User: The target is a bacterial glutamyl-tRNA amidotransferase.

Target sequence: MTLKEQIIADMTAAMKAKDASRTSTLRMVKAAIMNREKESGTPIDDEDVLKLLRSQVKQRRDSVEQYQKANRQDLAEKETTEIAVIESYLPQAASAEEIEQAVVEAIAETGATSMKDMGAVMKASMAKLAGKNAEGRFVSETVKKKLS

Starting minibinder: SEDEEQEALERYMRRIRRRLRRAVRAARGDPRRVRRIVRRLFREIRRAIARLSEQFRQLFFVALRDVLREFMANEDGEELLEELRELVEEARR

Here is the predicted structure of the unmutated complex.
């Protein structure tokens, strides 16, 4: 079963369960998938669905930031709830321990000794974390800590 | 005040929701109607943005993005809504 098929099936199940919030979120994701397929002219594969889901999360995190700045915690929480639904389809987030291990291994592999090597270490670290959802800023903070 | 600007934004978003609903129905997938309606709506949006303080411009774009996302998920008229969404995102930059 493809990721697209899983999302559509889960939307149908949420409708049957009368879970309005989950249904609404998955309907928005389905619409985004359909729009992407129209734009490209080709069926979307799992890799493209994952990229789309990450983009959807990023847009919602931007919304959370703006709503928090405006003291609209109610709207920020609504966006946060939608993020949680979408993130359940993404690879599990890398733990701090997993990120640290990947960075240590990347430094050893690249022979890095200073911040001049930041790009090489980042590339190697992200490759070692490819099976996990690792935010680049957390990885870069860890690299800076180890190389400074 | 910030409270007054937020209330005005909410009123505007309620109005834009009503207008989008009517616009989607009026367009009925006709390309000429879609283009005409999108251009009119976008001009109104630009005028609204121009009246906002810098700190509320970003909030306005986020609120409008949310409205458009909701409509694209729940309404016919994807062509009109997508064209408007692209113009709005371009204007934010």
């Amino acid at each position: 079963m493809t990721l697209k098929e899983q999302i559509i099936a889960d939307m149908t199940a949420a409708m049957k369960a009368k879970d309005a919030s989950r249904t609404s979120t998955l309907r928005m994701v389905k619409a985004a998938i359909m729009n992407r397929e129209k734009e490209s002219g080709t069926p979307i594969d799992d890799e493209d669905v994952l990229k789309l889901l990450r983009s959807q999360v990023k847009q919602r995190r931007d919304s959370v930031e703006q709503y928090q700045k405006a003291n609209r915690q109610d709207l920020a929480e609504k966006e946060t709830t939608e993020i949680a639904v979408i993130e359940s389809y993404l690879p599990q987030a890398a733990s701090a321990e997993e990120i640290e291990q990947a960075v240590v291994e990347a430094i050893a592999e690249t022979g890095a000794t200073s911040m001049k090597d930041m790009g090489a270490v980042m590339k190697a670290s992200m490759a070692k974390l490819a099976g996990k959802n690792a935010e680049g800023r957390f990885v870069s903070e860890t690299v800076k800590k180890k190389l400074s | 005040s910030e409270d007054e600007e937020q209330e005005a934004l909410e009123r505007y978003m309620r109005r834009i929701r009503r207008r989008l609903r009517r616009a989607v129905r009026a367009a009925r997938g006709d390309p000429r109607r879609v283009r005409r309606i999108v251009r009119r709506l976008f001009r109104e949006i630009r005028r609204a943005i121009a009246r906002l303080s810098e700190q509320f411009r970003q909030l306005f774009f986020v609120a409008l993005r949310d409205v458009l996302r909701e409509f694209m998920a729940n309404e016919d008229g994807e062509e009109l809504l997508e064209e408007l969404r692209e113009l709005v995102e371009e204007a934010r930059r």

All structures and binding changes here are a model's predictions, not experimental observations.

Does Q6N/E10D reduce the binder's predicted affinity?

Model: No, it raises it, and this mutant becomes the working design. Both side chains, in the binder's first helix, shorten but keep their chemistry. Asn6 still hydrogen-bonds to the backbone of target Ala70 and now also rests against target Arg72, while Asp10 preserves the salt bridge to that arginine. Shorter groups may fit this spot better.

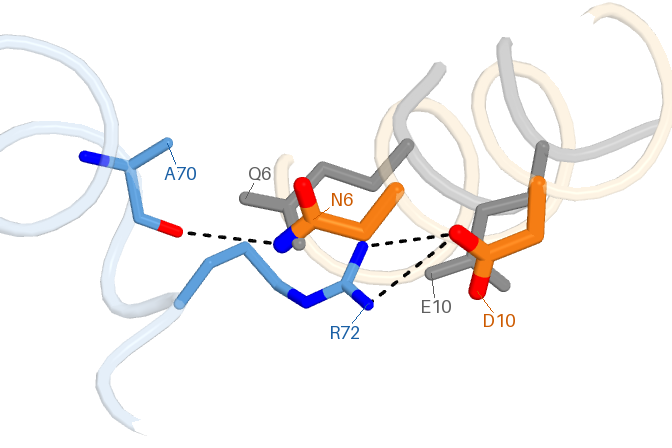
Q6N/E10D beside target Ala70 and Arg72, with old side chains gray, new ones orange and target residues blue. Only one of the repeated predictions is pictured each time, with dashes for its possible hydrogen bonds; the text goes by what most predictions agree on, which may be fewer bonds.

User: If N6Y were the only difference from the working design, would modelled binding stay the same?

Model: No, it would fall sharply. The model cannot place this mutant reliably, so its contacts are unknown. A bulky ring may not fit where the small amide meets target Ala70 and Arg72.

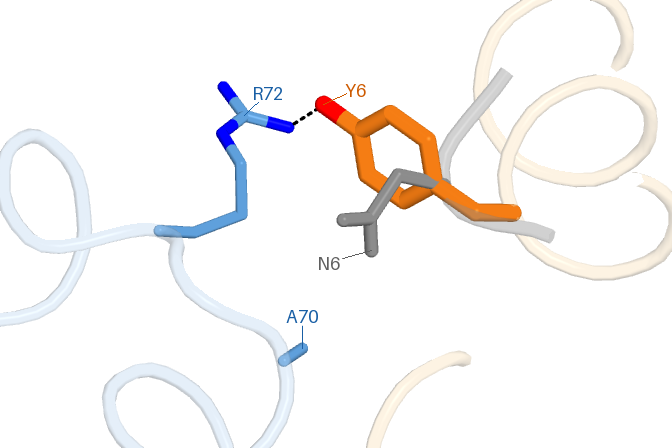
N6Y with target Ala70 and Arg72.

User: In the model, does R85L tighten or loosen the complex?

Model: Neither appreciably, so the binder keeps Arg85. Leucine gives up this fourth-helix residue's salt bridge to target Glu39, which suggests the pairing contributes little.

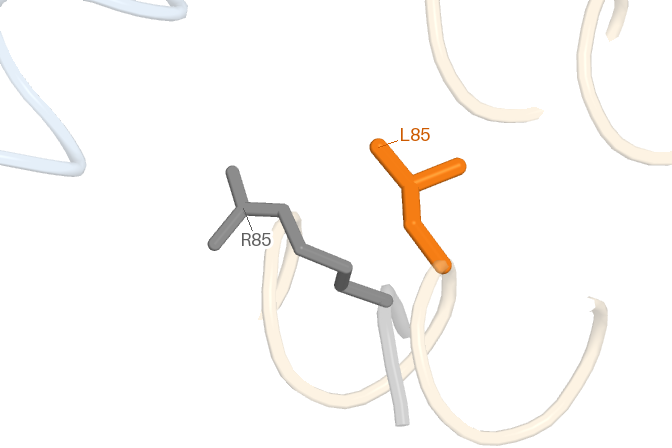
R85L, with the old binder overlaid on the new pose and no target residue close enough to show.

User: Should I prioritize V62A/A63Q when choosing binders to make?

Model: No, predicted binding falls. In the binder's third helix, Gln63 reaches target Tyr67 and Leu75, but Ala62 loses valine's contact with target Gln66. Binder Arg65 also loses its links to target Asp62 and Ser63. The smaller residue at 62 may unsettle this stretch, though this mutant cannot separate the mutations.

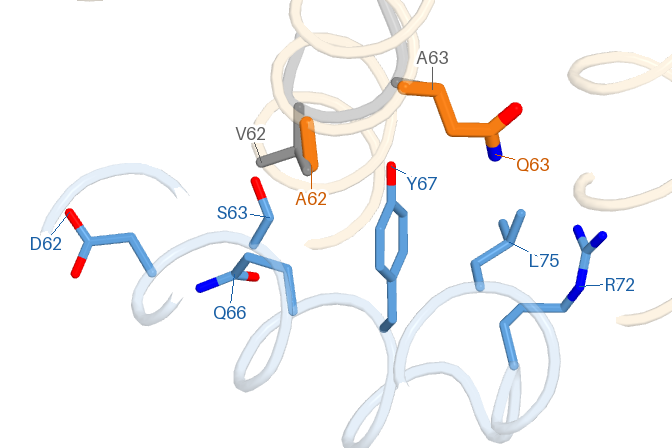
V62A/A63Q among target Asp62, Ser63, Gln66, Tyr67, Arg72 and Leu75.

User: Up, down or flat: what does N6L/D10E do to predicted binding?

Model: Down. Binder Leu6 still touches target Arg72, but its hydrocarbon side chain cannot hydrogen-bond to the backbone of target Ala70. Binder Glu10 keeps the salt bridge with a longer reach. Either change could be responsible.

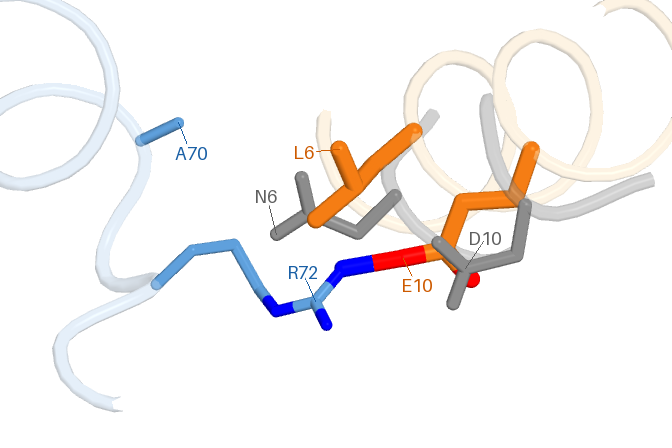
N6L/D10E near target Ala70 and Arg72.

User: Does A63Q alone reduce predicted affinity?

Model: No, it raises it, and the mutation joins the working design. Alanine only grazes target Tyr67, whereas glutamine is long enough to lie against both that ring and target Leu75, probably burying more surface. Binder Asn6 shifts its hydrogen bond from target Ala70 to Arg72. This points to V62A as the liability in the earlier pair.

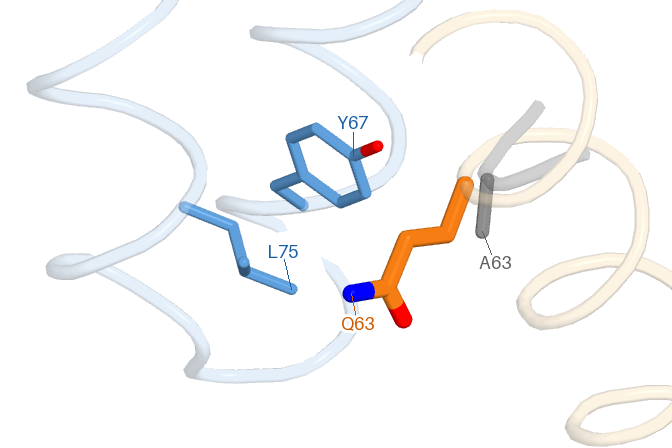
A63Q with target Tyr67 and Leu75.

User: With E2N/R65I as the only difference, would modelled binding stay the same?

Model: No, it would decrease. Binder Arg65 forms a salt bridge with target Asp62 and hydrogen-bonds to target Ser63 and the Gln59 backbone; isoleucine does none of this. Binder Glu2 has only marginal contacts to lose, so the arginine is the likelier cause.

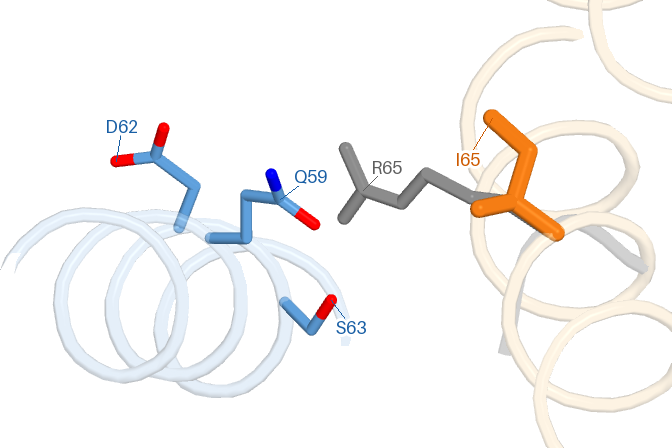
R65I with target Gln59, Asp62 and Ser63.

User: Does E70T/N74T tighten or loosen the modelled complex?

Model: It loosens it greatly. Binder Thr74 loses asparagine's hydrogen bond to target Arg27, and position 70, only brushing target Met28 and Lys78 before, withdraws from the lysine. Binder Asp66 and Arg65 lose polar contacts too. Branched threonines may suit this helix poorly, but neither mutation is isolated.

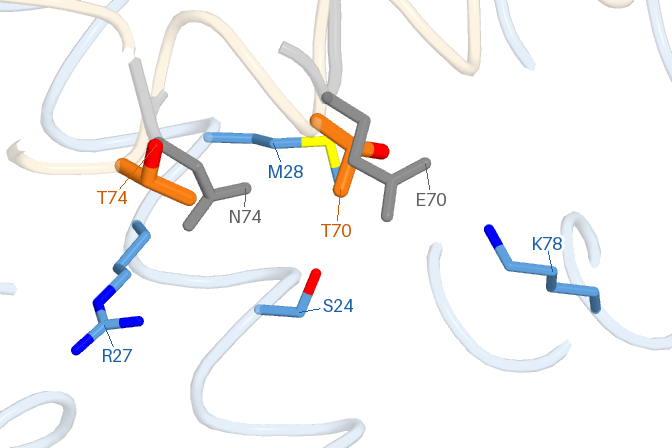
E70T/N74T near target Ser24, Arg27, Met28 and Lys78.

User: Should I prioritize D66L/R69I?

Model: No, predicted binding drops steeply, and no trustworthy pose emerges. The pair removes binder Asp66's hydrogen bonds to target Ser63 and Tyr67, and binder Arg69's salt bridges to target Glu79 and Glu82. Hydrophobic replacements plausibly leave that acidic patch without a partner.

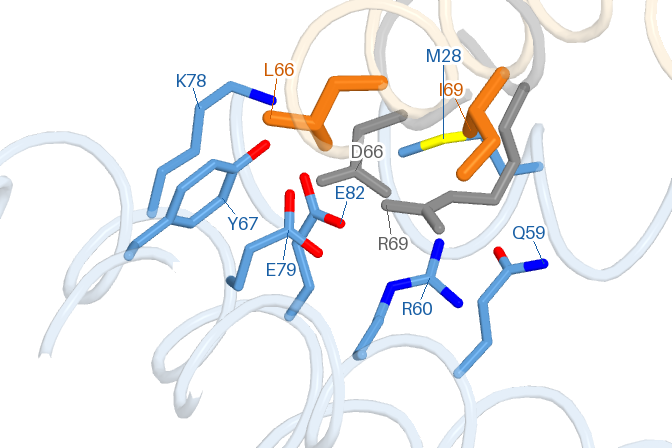
D66L/R69I overlaid on the earlier design's pose, with target Met28, Gln59, Arg60, Tyr67, Lys78, Glu79 and Glu82.

User: Up, down or flat: how does D10E affect computed binding?

Model: Down. The salt bridge to target Arg72 survives, but binder Asn6 loses its hydrogen bond to that arginine, and binder Gln63 leaves target Leu75. With charge unchanged, the extra methylene seems to disturb the surrounding fit.

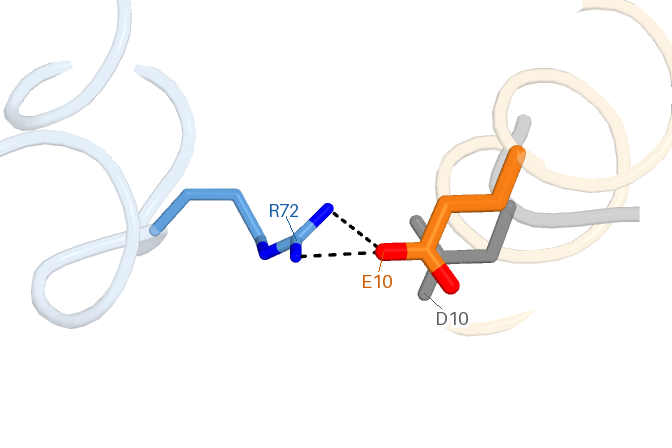
D10E with target Arg72.

User: Does L9V/D66A reduce predicted affinity?

Model: No, it raises it, and both mutations enter the working design. Binder Ala66 sacrifices hydrogen bonds to target Ser63 and Tyr67 but removes a negative charge beside target Glu79. Binder Val9 loses only a glancing contact with target Arg72. Elsewhere, binder Asn6 and Gln55 gain hydrogen bonds to the backbones of target Ala70 and Lys69, respectively, and binder Phe56 settles against Ala70. Relieved repulsion is a plausible explanation, though Val9 may contribute.

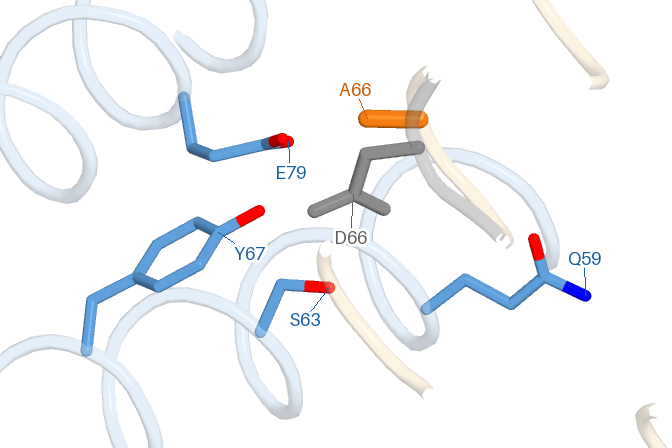
D66A among target Gln59, Ser63, Tyr67 and Glu79.

User: If E2I/V62A were the only difference, would modelled binding stay the same?

Model: Yes, roughly, so the working design stands. Binder Ile2 gains contact with target Ala70 and Asn71, while Ala62 again loses target Gln66 and binder Arg65 loses its polar links. Gain and loss may cancel, or valine may matter less in this background.

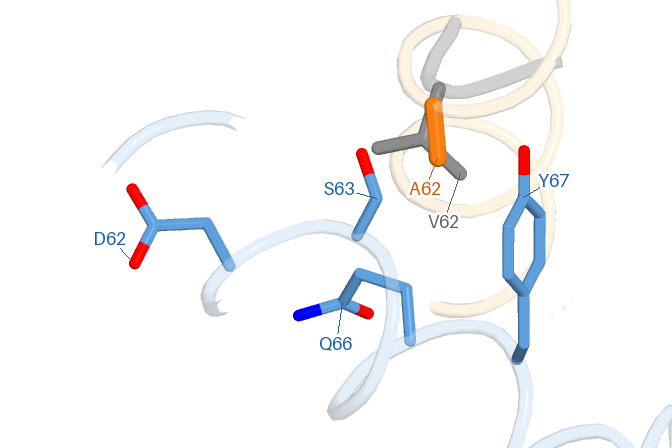
V62A with target Asp62, Ser63, Gln66 and Tyr67.

User: In the model, does Q55L/L81R tighten or loosen the complex?

Model: It loosens it. Binder Leu55 touches target Lys69 but cannot reproduce glutamine's hydrogen bond to its backbone, and binder Gln63 slips off target Tyr67. Binder position 81 has no lasting target contact either way, although that does not clear it of blame.

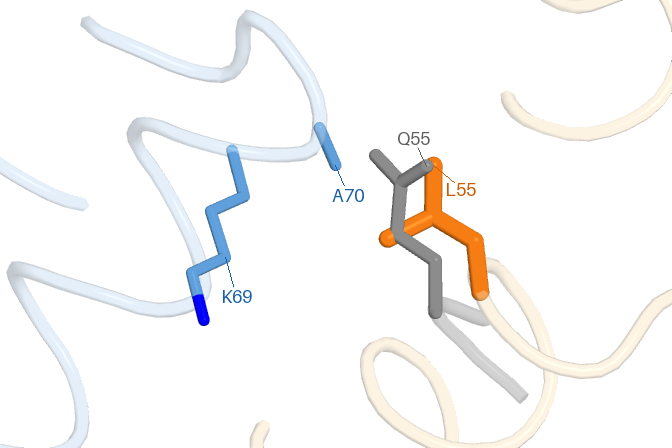
Q55L beside target Lys69 and Ala70.

User: Should I prioritize A8R/M72N?

Model: No, binding is predicted to fall. Binder position 8 stays off the target, and binder Asn72 skims target Ala31, as methionine does, plus Asn35. Those contacts explain little, but the binder's hold on target Lys69 and Ala70 weakens, perhaps through altered helix packing.

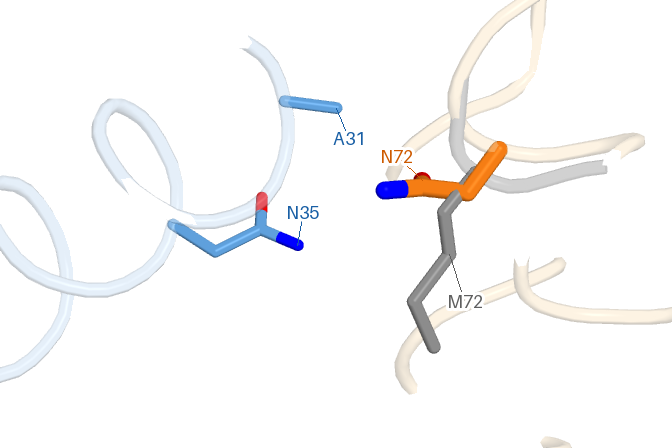
M72N near target Ala31 and Asn35.

User: Up, down or flat: what is predicted for R65N/A73E?

Model: Down, by a lot. Binder Glu73 gains a salt bridge to target Arg27 but loses alanine's contact with the hydrophobic target Met28. Binder Asn65, shorter and uncharged, abandons target Gln59, Asp62 and Ser63. The new bridge apparently cannot offset these losses.

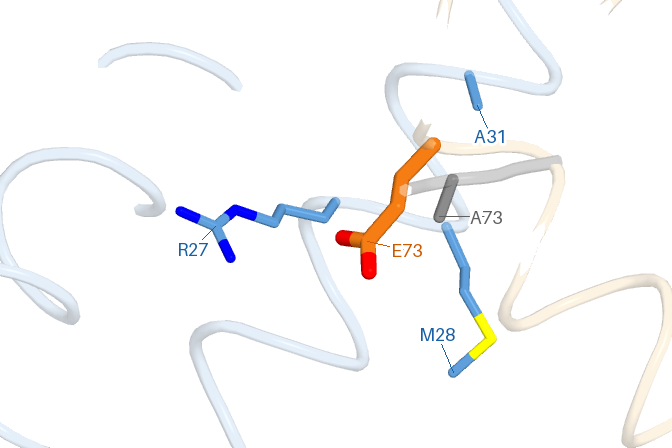
A73E with target Arg27, Met28 and Ala31.

User: Does Q58K reduce predicted affinity?

Model: Yes, it does. Binder Lys58 lies against target Gln66 just as glutamine does, but binder Arg65 and Arg92 lose their salt bridges to target Asp62. The added positive charge may disturb those arginines.

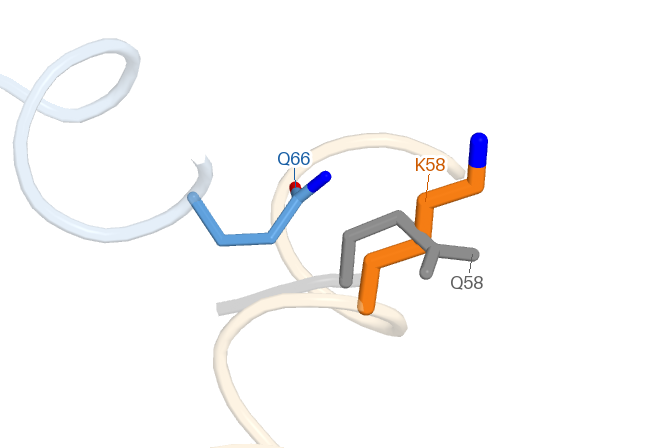
Q58K beside target Gln66.

User: With L81R as the only difference, would modelled binding stay the same?

Model: No, it would decrease. Neither side chain holds a target contact, yet binder Gln55 and Phe56 let go of target Lys69 and Ala70. The effect looks indirect, perhaps through the binder's own packing, and means Q55L need not explain the earlier paired loss.

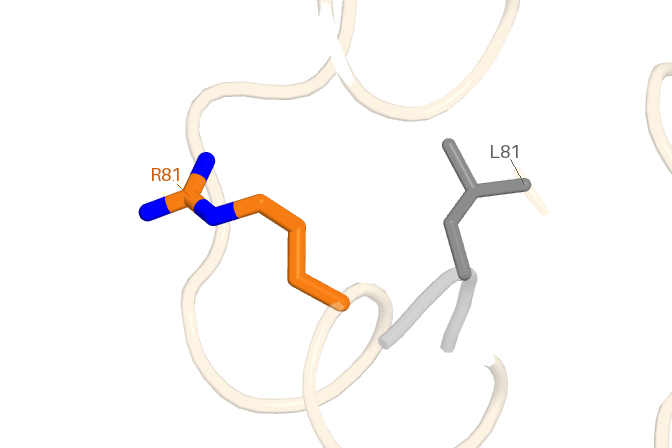
L81R, with the old binder overlaid on the new pose and no target residue within drawing range.

User: Which design is best overall, and what does this target want?

Model: The best carries Q6N/L9V/E10D/A63Q/D66A. It is predicted to bind far better than the starting binder, with a confidently modelled interface.

Final sequence: SEDEENEAVDRYMRRIRRRLRRAVRAARGDPRRVRRIVRRLFREIRRAIARLSEQFRQLFFVQLRAVLREFMANEDGEELLEELRELVEEARR

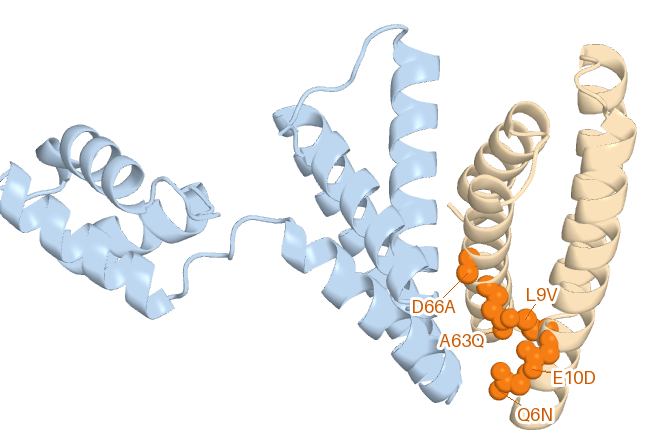
The final complex, with the target pale blue, the binder pale orange and side chains changed from the start as orange spheres.

The predictions favor short polar side chains in the binder's first helix: Asn6 at target Ala70 and Arg72, and Asp10, rather than glutamate, opposite that arginine.

The binder's third helix carries most of the interface. Its Leu59, Val62 and Gln63 cover target Tyr67, with the glutamine extending to Leu75, while its Gln55 and Phe56 meet target Lys69 and Ala70. The model favors arginines at binder positions 65 and 69, facing target Asp62 and the Glu79/Glu82 patch, and small, uncharged residues at 66 and 73, although evidence for these positions comes from paired mutations.

The predictions argue against tyrosine at binder position 6, lysine at 58, arginine at 81, and threonines together at 70 and 74. A salt bridge alone is no guarantee of better modelled binding; what seems to count is whether a side chain fits without disrupting its neighbours' contacts.